Notebook: mutations in a 94-residue minibinder against a terminase endonuclease subunit

The target was a terminase endonuclease subunit, part of the machinery that cuts viral DNA for packaging. The binder covered a mostly helical surface. At its center, target residues L28, N32, L35, L36, S39 and M42 offered a largely nonpolar strip with polar edges. Around it lay the basic residues R7, R25, K46 and R117 and the acidic E40 and D82.

Target: MMTSPARAHRLRAEAELTAREGGPRQALSGYNHMLLYLSEDMARLKGTQSTEKKAALKRDMLPKYEPWVAGILAGDGSRQDDVVMNVMIWRIDAGDYHGALTIGHHALKHGWVLPTRYNRTTATAIAEEFADAAMRAYTAKQTFSAALLTQALELVDPHDMPDQSRARLHKALGYALRDNDQAIAALNHLNRALQLDNRCGVKKDIEQLNRQLRQAAEA

The starting minibinder laid two helices on this surface, helix 1 early in the chain and helix 2 after an acidic loop.

Starting design: DDDDDIALAIEELLERLIQAYLAYLEDDDDDDDDDGDDDDDDEEEFQKLMKEVKKAYEKYLEDEDDGDDKDSEKKLMKALRKVKRALKKLRKKR

Structures were modelled, and whether each mutation helped or hurt binding was also a computer prediction that no experiment has checked. Each design below was compared with the working design, the best one so far.

1. Design 1 carried E12D, E15D, Y24R and E26K, all on helix 1. In the starting binder, E26 packed against target R117 and formed a salt bridge with it. E15 lightly touched target L28, Y31, N32 and L35, Y24 grazed K46, and E12 had no steady contact. The design ranked far lower, and the starting binder remained the working design. The model gave no reliable pose, so the new contacts are unknown. E26K put a positive charge beside the positive R117, and repulsion there may have contributed.

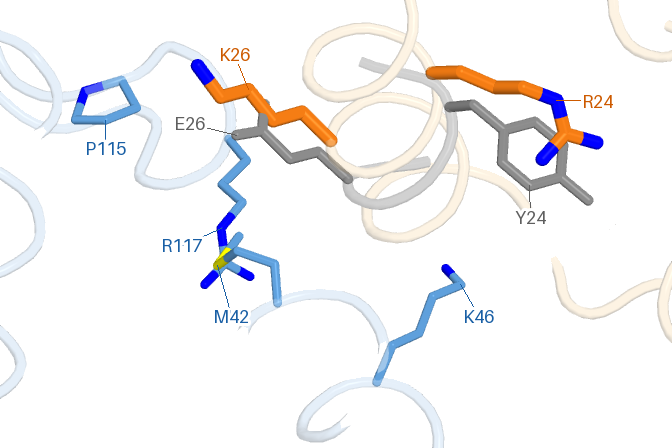
Close-up of E26K and Y24R near target K46 and R117, with the old side chains gray, the new ones orange and the target's residues blue. Each close-up shows one of several predicted models, with close polar atoms joined by dashes; the discussion ignores those that don't recur across predictions.

2. Design 2 combined L22Q and L25H on helix 1 with Q47R and K51R on helix 2. L22 had packed on target L38, S39 and M42, and L25 on M42 and A43. Q47 and K51 made only slight contact, with A43 and E40 respectively. Predicted binding was greatly reduced, and the working design stood. No trustworthy interface emerged. A plausible reason is that two nonpolar leucines became polar where the target surface is largely nonpolar.

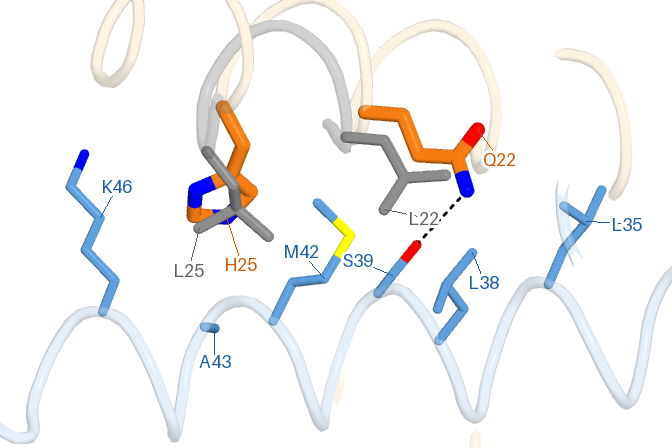
Close-up of L22Q and L25H beside target L38, S39, M42 and A43.

3. Design 3 changed helix 2 alone, with K51H, K54Y and Y57T. Y57 had packed on target S29, N32, H33 and L36 and hydrogen-bonded to the backbone of S29. K54 packed on Y37 and E40 and formed a salt bridge with E40, while K51 only brushed E40. The mutations were predicted to be strongly deleterious together, so nothing was carried forward. The binding pose could not be modelled with confidence. The small T57 probably could not fill the space of a tyrosine ring, though K54Y also removed a charge that had paired with E40.

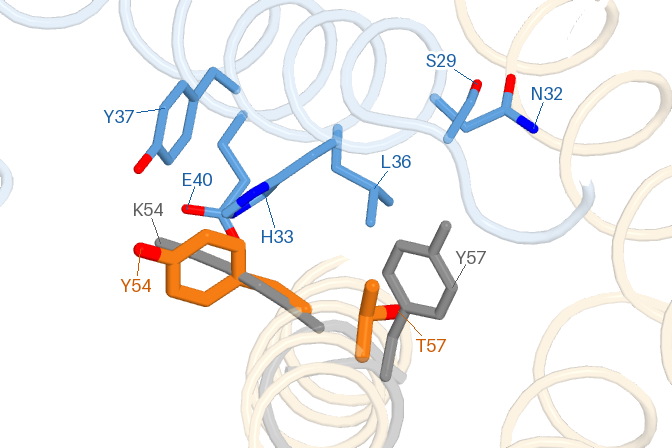
Close-up of Y57T and K54Y near target S29, N32, H33, L36, Y37 and E40.

4. Design 4 carried D4E, Q19Y and E26M on helix 1. D4 had no steady contact, Q19 lightly touched target Y31, L35 and D82, and E26 held its packing and salt bridge with R117. This design outperformed its predecessor in silico and became the working design. Y19 now packed on Y31, L35 and D82 and hydrogen-bonded to Y31 and D82. M26 still packed on R117 but without the salt bridge, and E4 remained free of steady contact. The larger Y19, able to pack and hydrogen-bond, probably helped, but the three mutations were not separated.

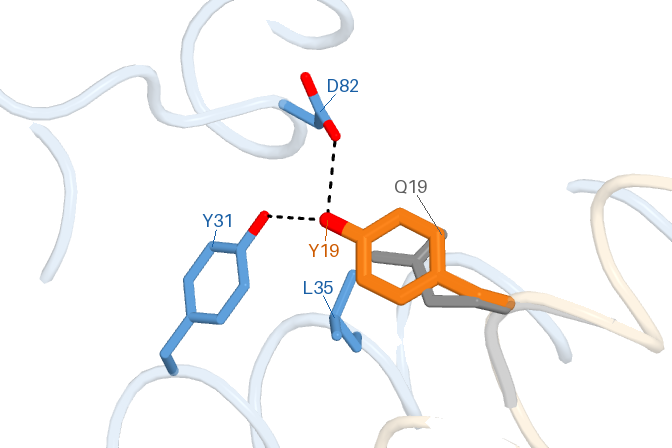
Close-up of Q19Y with target Y31, L35 and D82.

5. Design 5 introduced E11D, E12Y and Y57S. E11 had packed on target L28 and S29 and hydrogen-bonded to N32, through both its side chain and its backbone. E12 barely reached L28, and Y57 kept the contacts described in design 3. The design ranked lower, leaving the working design unchanged. D11 gained contacts with A27 and S29, and E4 formed a salt bridge with R25. But S57 only grazed L28 and L36, Y12 found no steady partner, and L14, K54 and E58 each lost a packing contact. The loss of bulk at position 57 may have outweighed the gains.

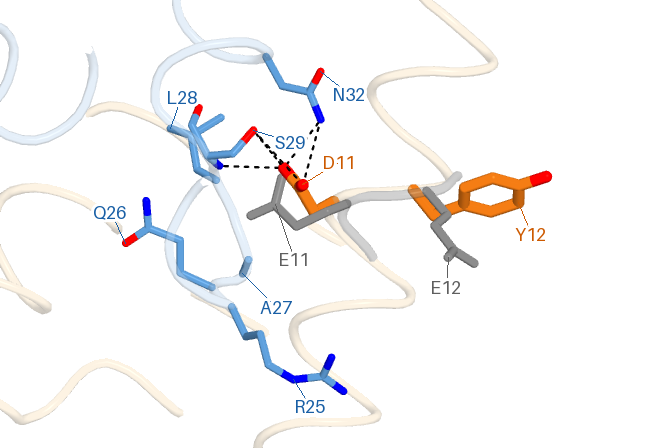
Close-up of E11D and E12Y near target R25, A27, L28, S29 and N32.

6. Design 6 joined I18H and L25Q on helix 1 with E58S on helix 2. I18 had packed on target L35 and L36, L25 on M42 and A43, and E58 had packed on and hydrogen-bonded to H33. Affinity was expected to fall sharply, and the working design was kept. The modelled placement was too uncertain to read contacts from. Two nonpolar side chains had become polar, a likely cost against L35, L36 and M42.

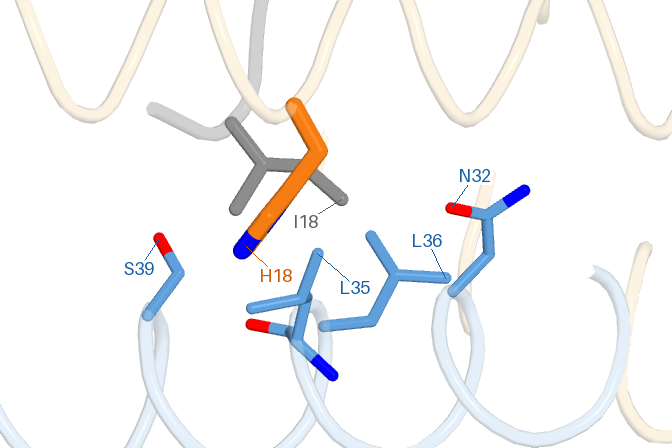
Close-up of I18H with target N32, L35, L36 and S39.

7. Design 7 tested L14V, D28N, K54S and Y57P. L14 had packed on target N32 and L36. D28, in the loop, had packed on K46 and paired with its charge. K54 packed on Y37 and held its salt bridge with E40, and Y57 kept its earlier contacts. The set underperformed badly in silico and was dropped. No dependable pose was available. Proline tends to disrupt helices, so P57 in the middle of helix 2 is one likely cause, alongside the loss of two charged side chains.

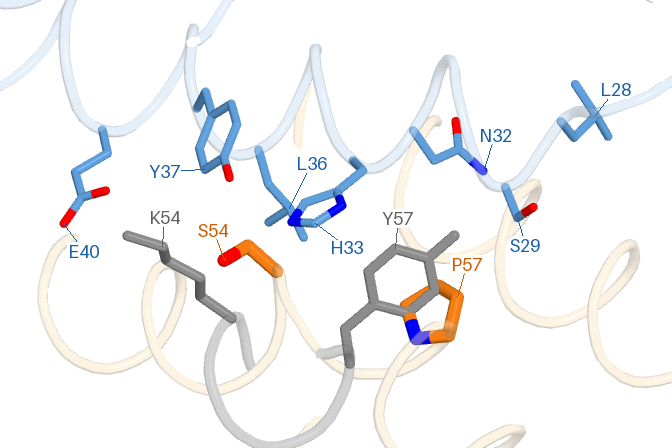
Close-up of Y57P and K54S laid onto the earlier design's pose, with target S29, N32, H33, L36, Y37 and E40.

8. Design 8 placed E43A, Y57M and E58R on helix 2. E43 had barely touched target K46, Y57 had its usual packing and hydrogen bond, and E58 had held H33. This design ranked far lower, and the working design carried on. Here a pose could be read: M57 packed on L28 and L36 but no longer on S29, N32 or H33, while A43 and R58 made no steady contact. E62 also lost its salt bridge with R7. Flexible M57 probably replaced the tyrosine ring poorly.

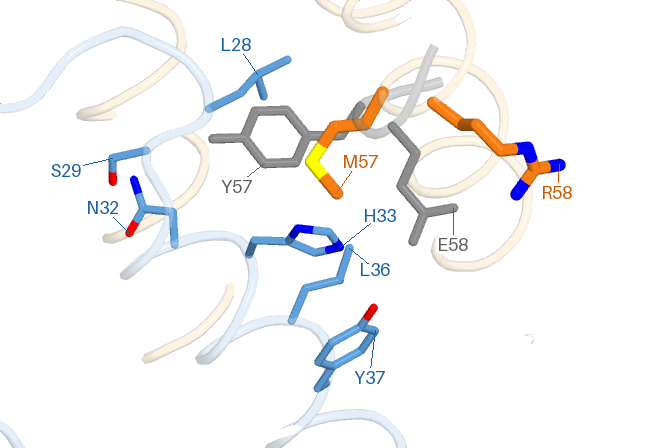
Close-up of Y57M and E58R near target L28, S29, N32, H33 and L36.

9. Design 9 combined I18P and Y19H on helix 1 with E62Q on helix 2. I18 had packed on target L35 and L36. Y19 had packed on Y31, L35 and D82 and hydrogen-bonded to Y31 and D82, and E62 had formed a salt bridge with R7. A strongly deleterious effect was predicted, so the working design stayed. The new interface could not be resolved. Proline inside helix 1 may have disturbed the helix itself, which would affect many contacts at once.

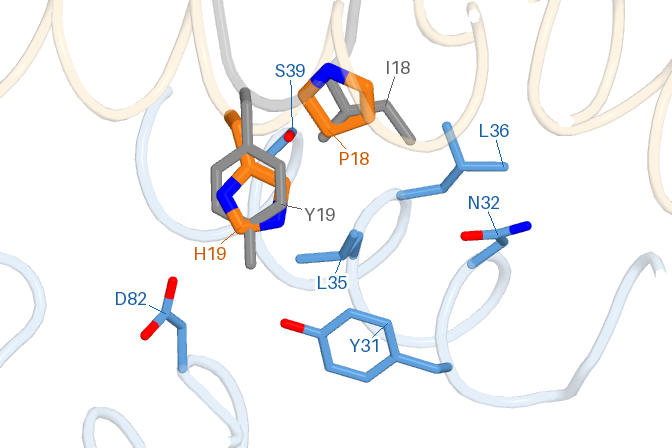
Close-up of Y19H and I18P with target Y31, L35, L36 and D82.

10. Design 10 carried Y21S, K54F, Y57L and E58L. Y21 had packed on target S39, K54 had packed on Y37 and paired with E40, Y57 had its established contacts, and E58 held H33. Predicted binding dropped heavily, and none of the four was retained. The model did not commit to a pose. K54F removed the positive charge facing the acidic E40, a probable part of the loss, though the other three changes cannot be excluded.

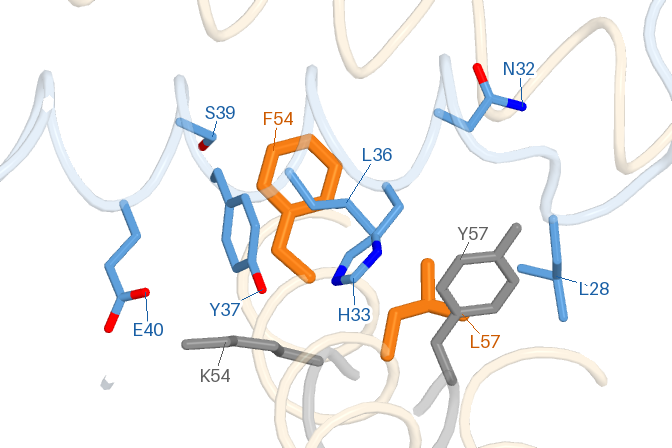
Close-up of Y57L and K54F near target N32, H33, L36, Y37 and E40.

11. Design 11 introduced L8M, Y19F and L22M on helix 1, plus E58Q on helix 2. L8 had barely touched target L28, Y19 had its packing and two hydrogen bonds, L22 packed on L38, S39 and M42, and E58 held H33. The design underperformed the working design, which remained in place. F19 and M22 kept their predecessors' packing, and M8 gained R25. However, F19 lost the hydrogen bonds to Y31 and D82, Q58 only brushed H33, and E62 lost R7. Removing the polar hydroxyl at position 19 may explain part of the decline.

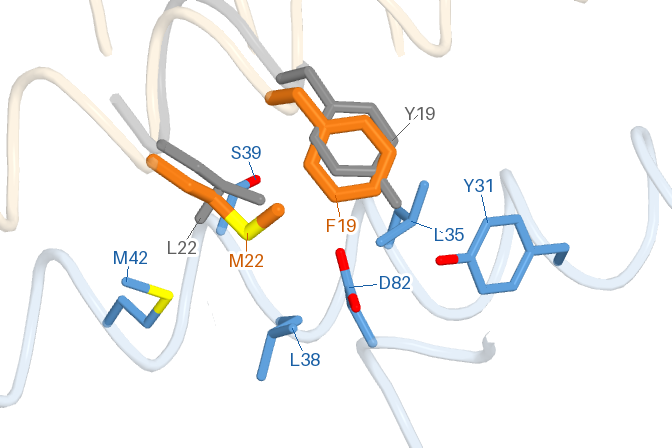
Close-up of L22M and Y19F with target Y31, L35, L38, S39, M42 and D82.

12. Design 12 brought together E12Q, I18H, M50L and E58D. E12 had slight contact with target L28, I18 packed on L35 and L36, M50 lightly touched L36 and S39, and E58 held H33. Affinity was expected to be much reduced, and the working design was unchanged. Its contacts could not be assigned reliably. Polar H18 again faced the nonpolar L35 and L36, which is the likeliest concern.

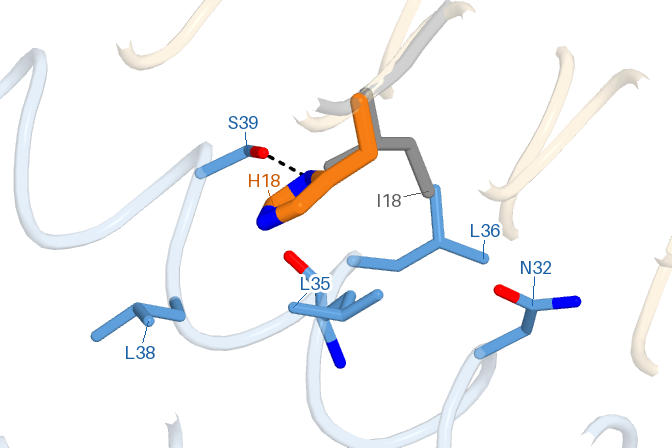
Close-up of I18H near target N32, L35, L36 and S39.

13. Design 13 combined E12I, E43Q, K51E and Y57F. E12, E43 and K51 had made only slight contacts, with target L28, K46 and E40. Y57 packed on S29, N32, H33 and L36 and hydrogen-bonded to the backbone of S29. The design ranked lower, so the working design held. F57 kept all the packing but not the hydrogen bond, and the other three new residues had no steady contact. E11 gained a hydrogen bond to S29, and K54 packed on E40. These contacts do not show which change mattered.

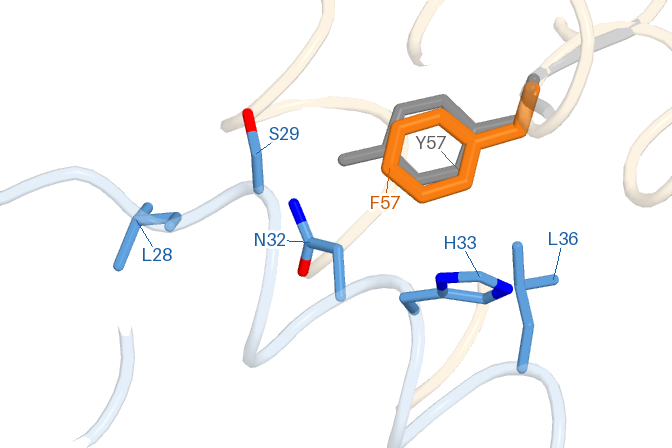
Close-up of Y57F with target L28, S29, N32, H33 and L36.

14. Design 14 carried L14T, Y21T and M26R on helix 1 and D29V in the loop. L14 had packed on target N32 and L36, Y21 on S39, and M26 on R117, while D29 had no steady contact. The combination was predicted to be strongly deleterious, and the working design was kept. T14 lost L36, T21 only grazed S39, and R26 left R117 to pack on T116. V29 lightly touched M42. Like charges on R26 and R117 offer one plausible reason.

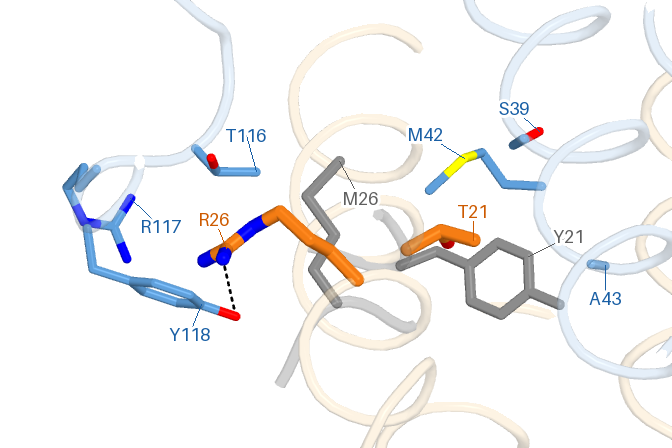
Close-up of M26R and Y21T near target S39, M42, T116 and R117.

15. Design 15 changed D27E in the loop and Y57H, Y60F and D65K on helix 2. Y57 had its packing and hydrogen bond, D65 barely touched target R10, and D27 and Y60 had no steady contact. The design was expected to enhance affinity and became the working design. H57 still packed on N32, H33 and L36 but lost both contacts with S29. E27, F60 and K65 made no steady contact. E4 gained packing and a salt bridge with R25, while E58 lost H33 and E62 lost R7. The contacts do not clearly explain the gain, since design 5 also formed the E4–R25 pair.

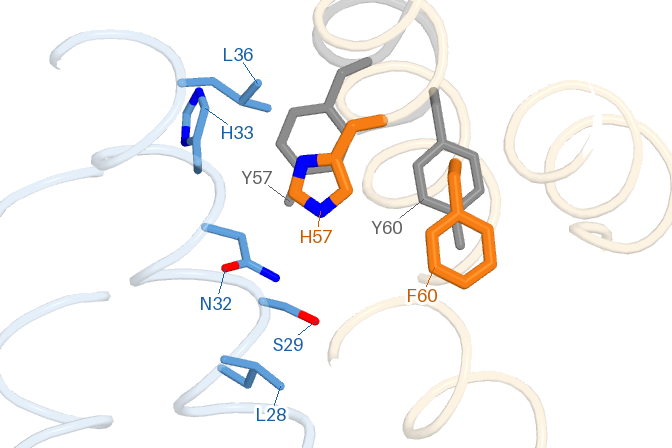
Close-up of Y57H and Y60F with target S29, N32, H33 and L36.

16. Design 16 tested D1S, E12L, E15N and L22M. D1 had no steady contact, E12 barely touched target L28, E15 packed on L28, and L22 packed on L38, S39 and M42. Predicted binding was essentially unchanged, and the working design was retained. L12 now packed on L28, N15 added a hydrogen bond to N32, and M22 matched L22's contacts. Y19 lost its packing on Y31. M22 was similar to leucine in size and polarity, which probably made that swap mild.

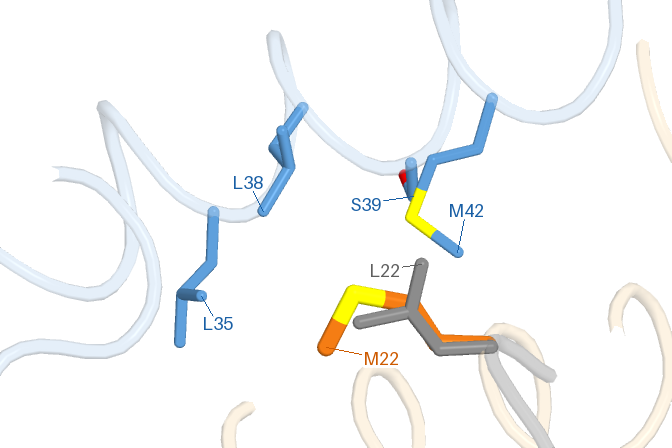
Close-up of L22M near target L35, L38, S39 and M42.

17. Design 17 carried E15N and A23D on helix 1 and D32P in the loop. E15 had packed on target L28, while A23 and D32 had no steady contact. The set was predicted to be neutral, so the working design again stood. N15 kept L28 and hydrogen-bonded to N32, D23 barely reached R117, and P32 remained without steady contact. I18 also packed on N32. With few contacts altered, a small effect seems reasonable.

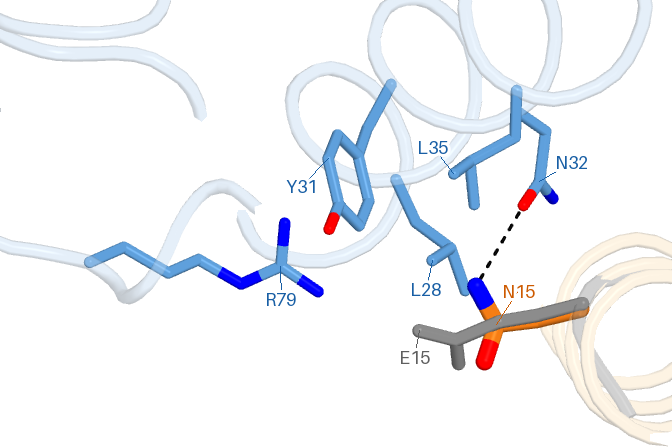
Close-up of E15N with target L28, N32 and L35.

The best-ranked design overall was design 15, which also carried the mutations of design 4.

Final design: DDDEDIALAIEELLERLIYAYLAYLMEDDDDDDDDGDDDDDDEEEFQKLMKEVKKAHEKFLEDEKDGDDKDSEKKLMKALRKVKRALKKLRKKR

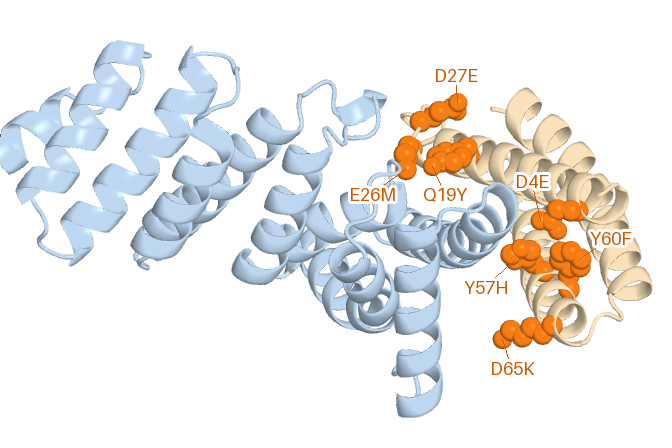
The whole final complex, with the target pale blue, the binder pale orange and the side chains that differ from the start shown as orange spheres.

What this target wants from a binder, as far as the predictions go, is a nonpolar ridge on helix 1. L14, I18, L22 and L25 faced the strip from target N32 to A43. Polar replacements at these positions appeared only in designs that ranked far lower, always alongside other mutations. Methionine at position 22 kept the contacts, with one lower and one neutral result.

Position 19 favored tyrosine, which packed on Y31, L35 and D82 and hydrogen-bonded to Y31 and D82. Position 57 favored a ring over N32, H33 and L36. Histidine was in the best design, phenylalanine ranked lower, and small or aliphatic replacements ranked lower or far lower. The hydrogen bond to S29 was not essential, because H57 lacked it.

Charge should suit its neighbor. The predictions favored K54 opposite E40 and acidic E4 near R25, while lysine or arginine at position 26, near R117, appeared only in much weaker-ranked designs. Methionine there was acceptable. Position 15 tolerated asparagine. Proline within either helix is best avoided. Since most mutations were tested in groups, these are leanings to test one at a time, not settled rules.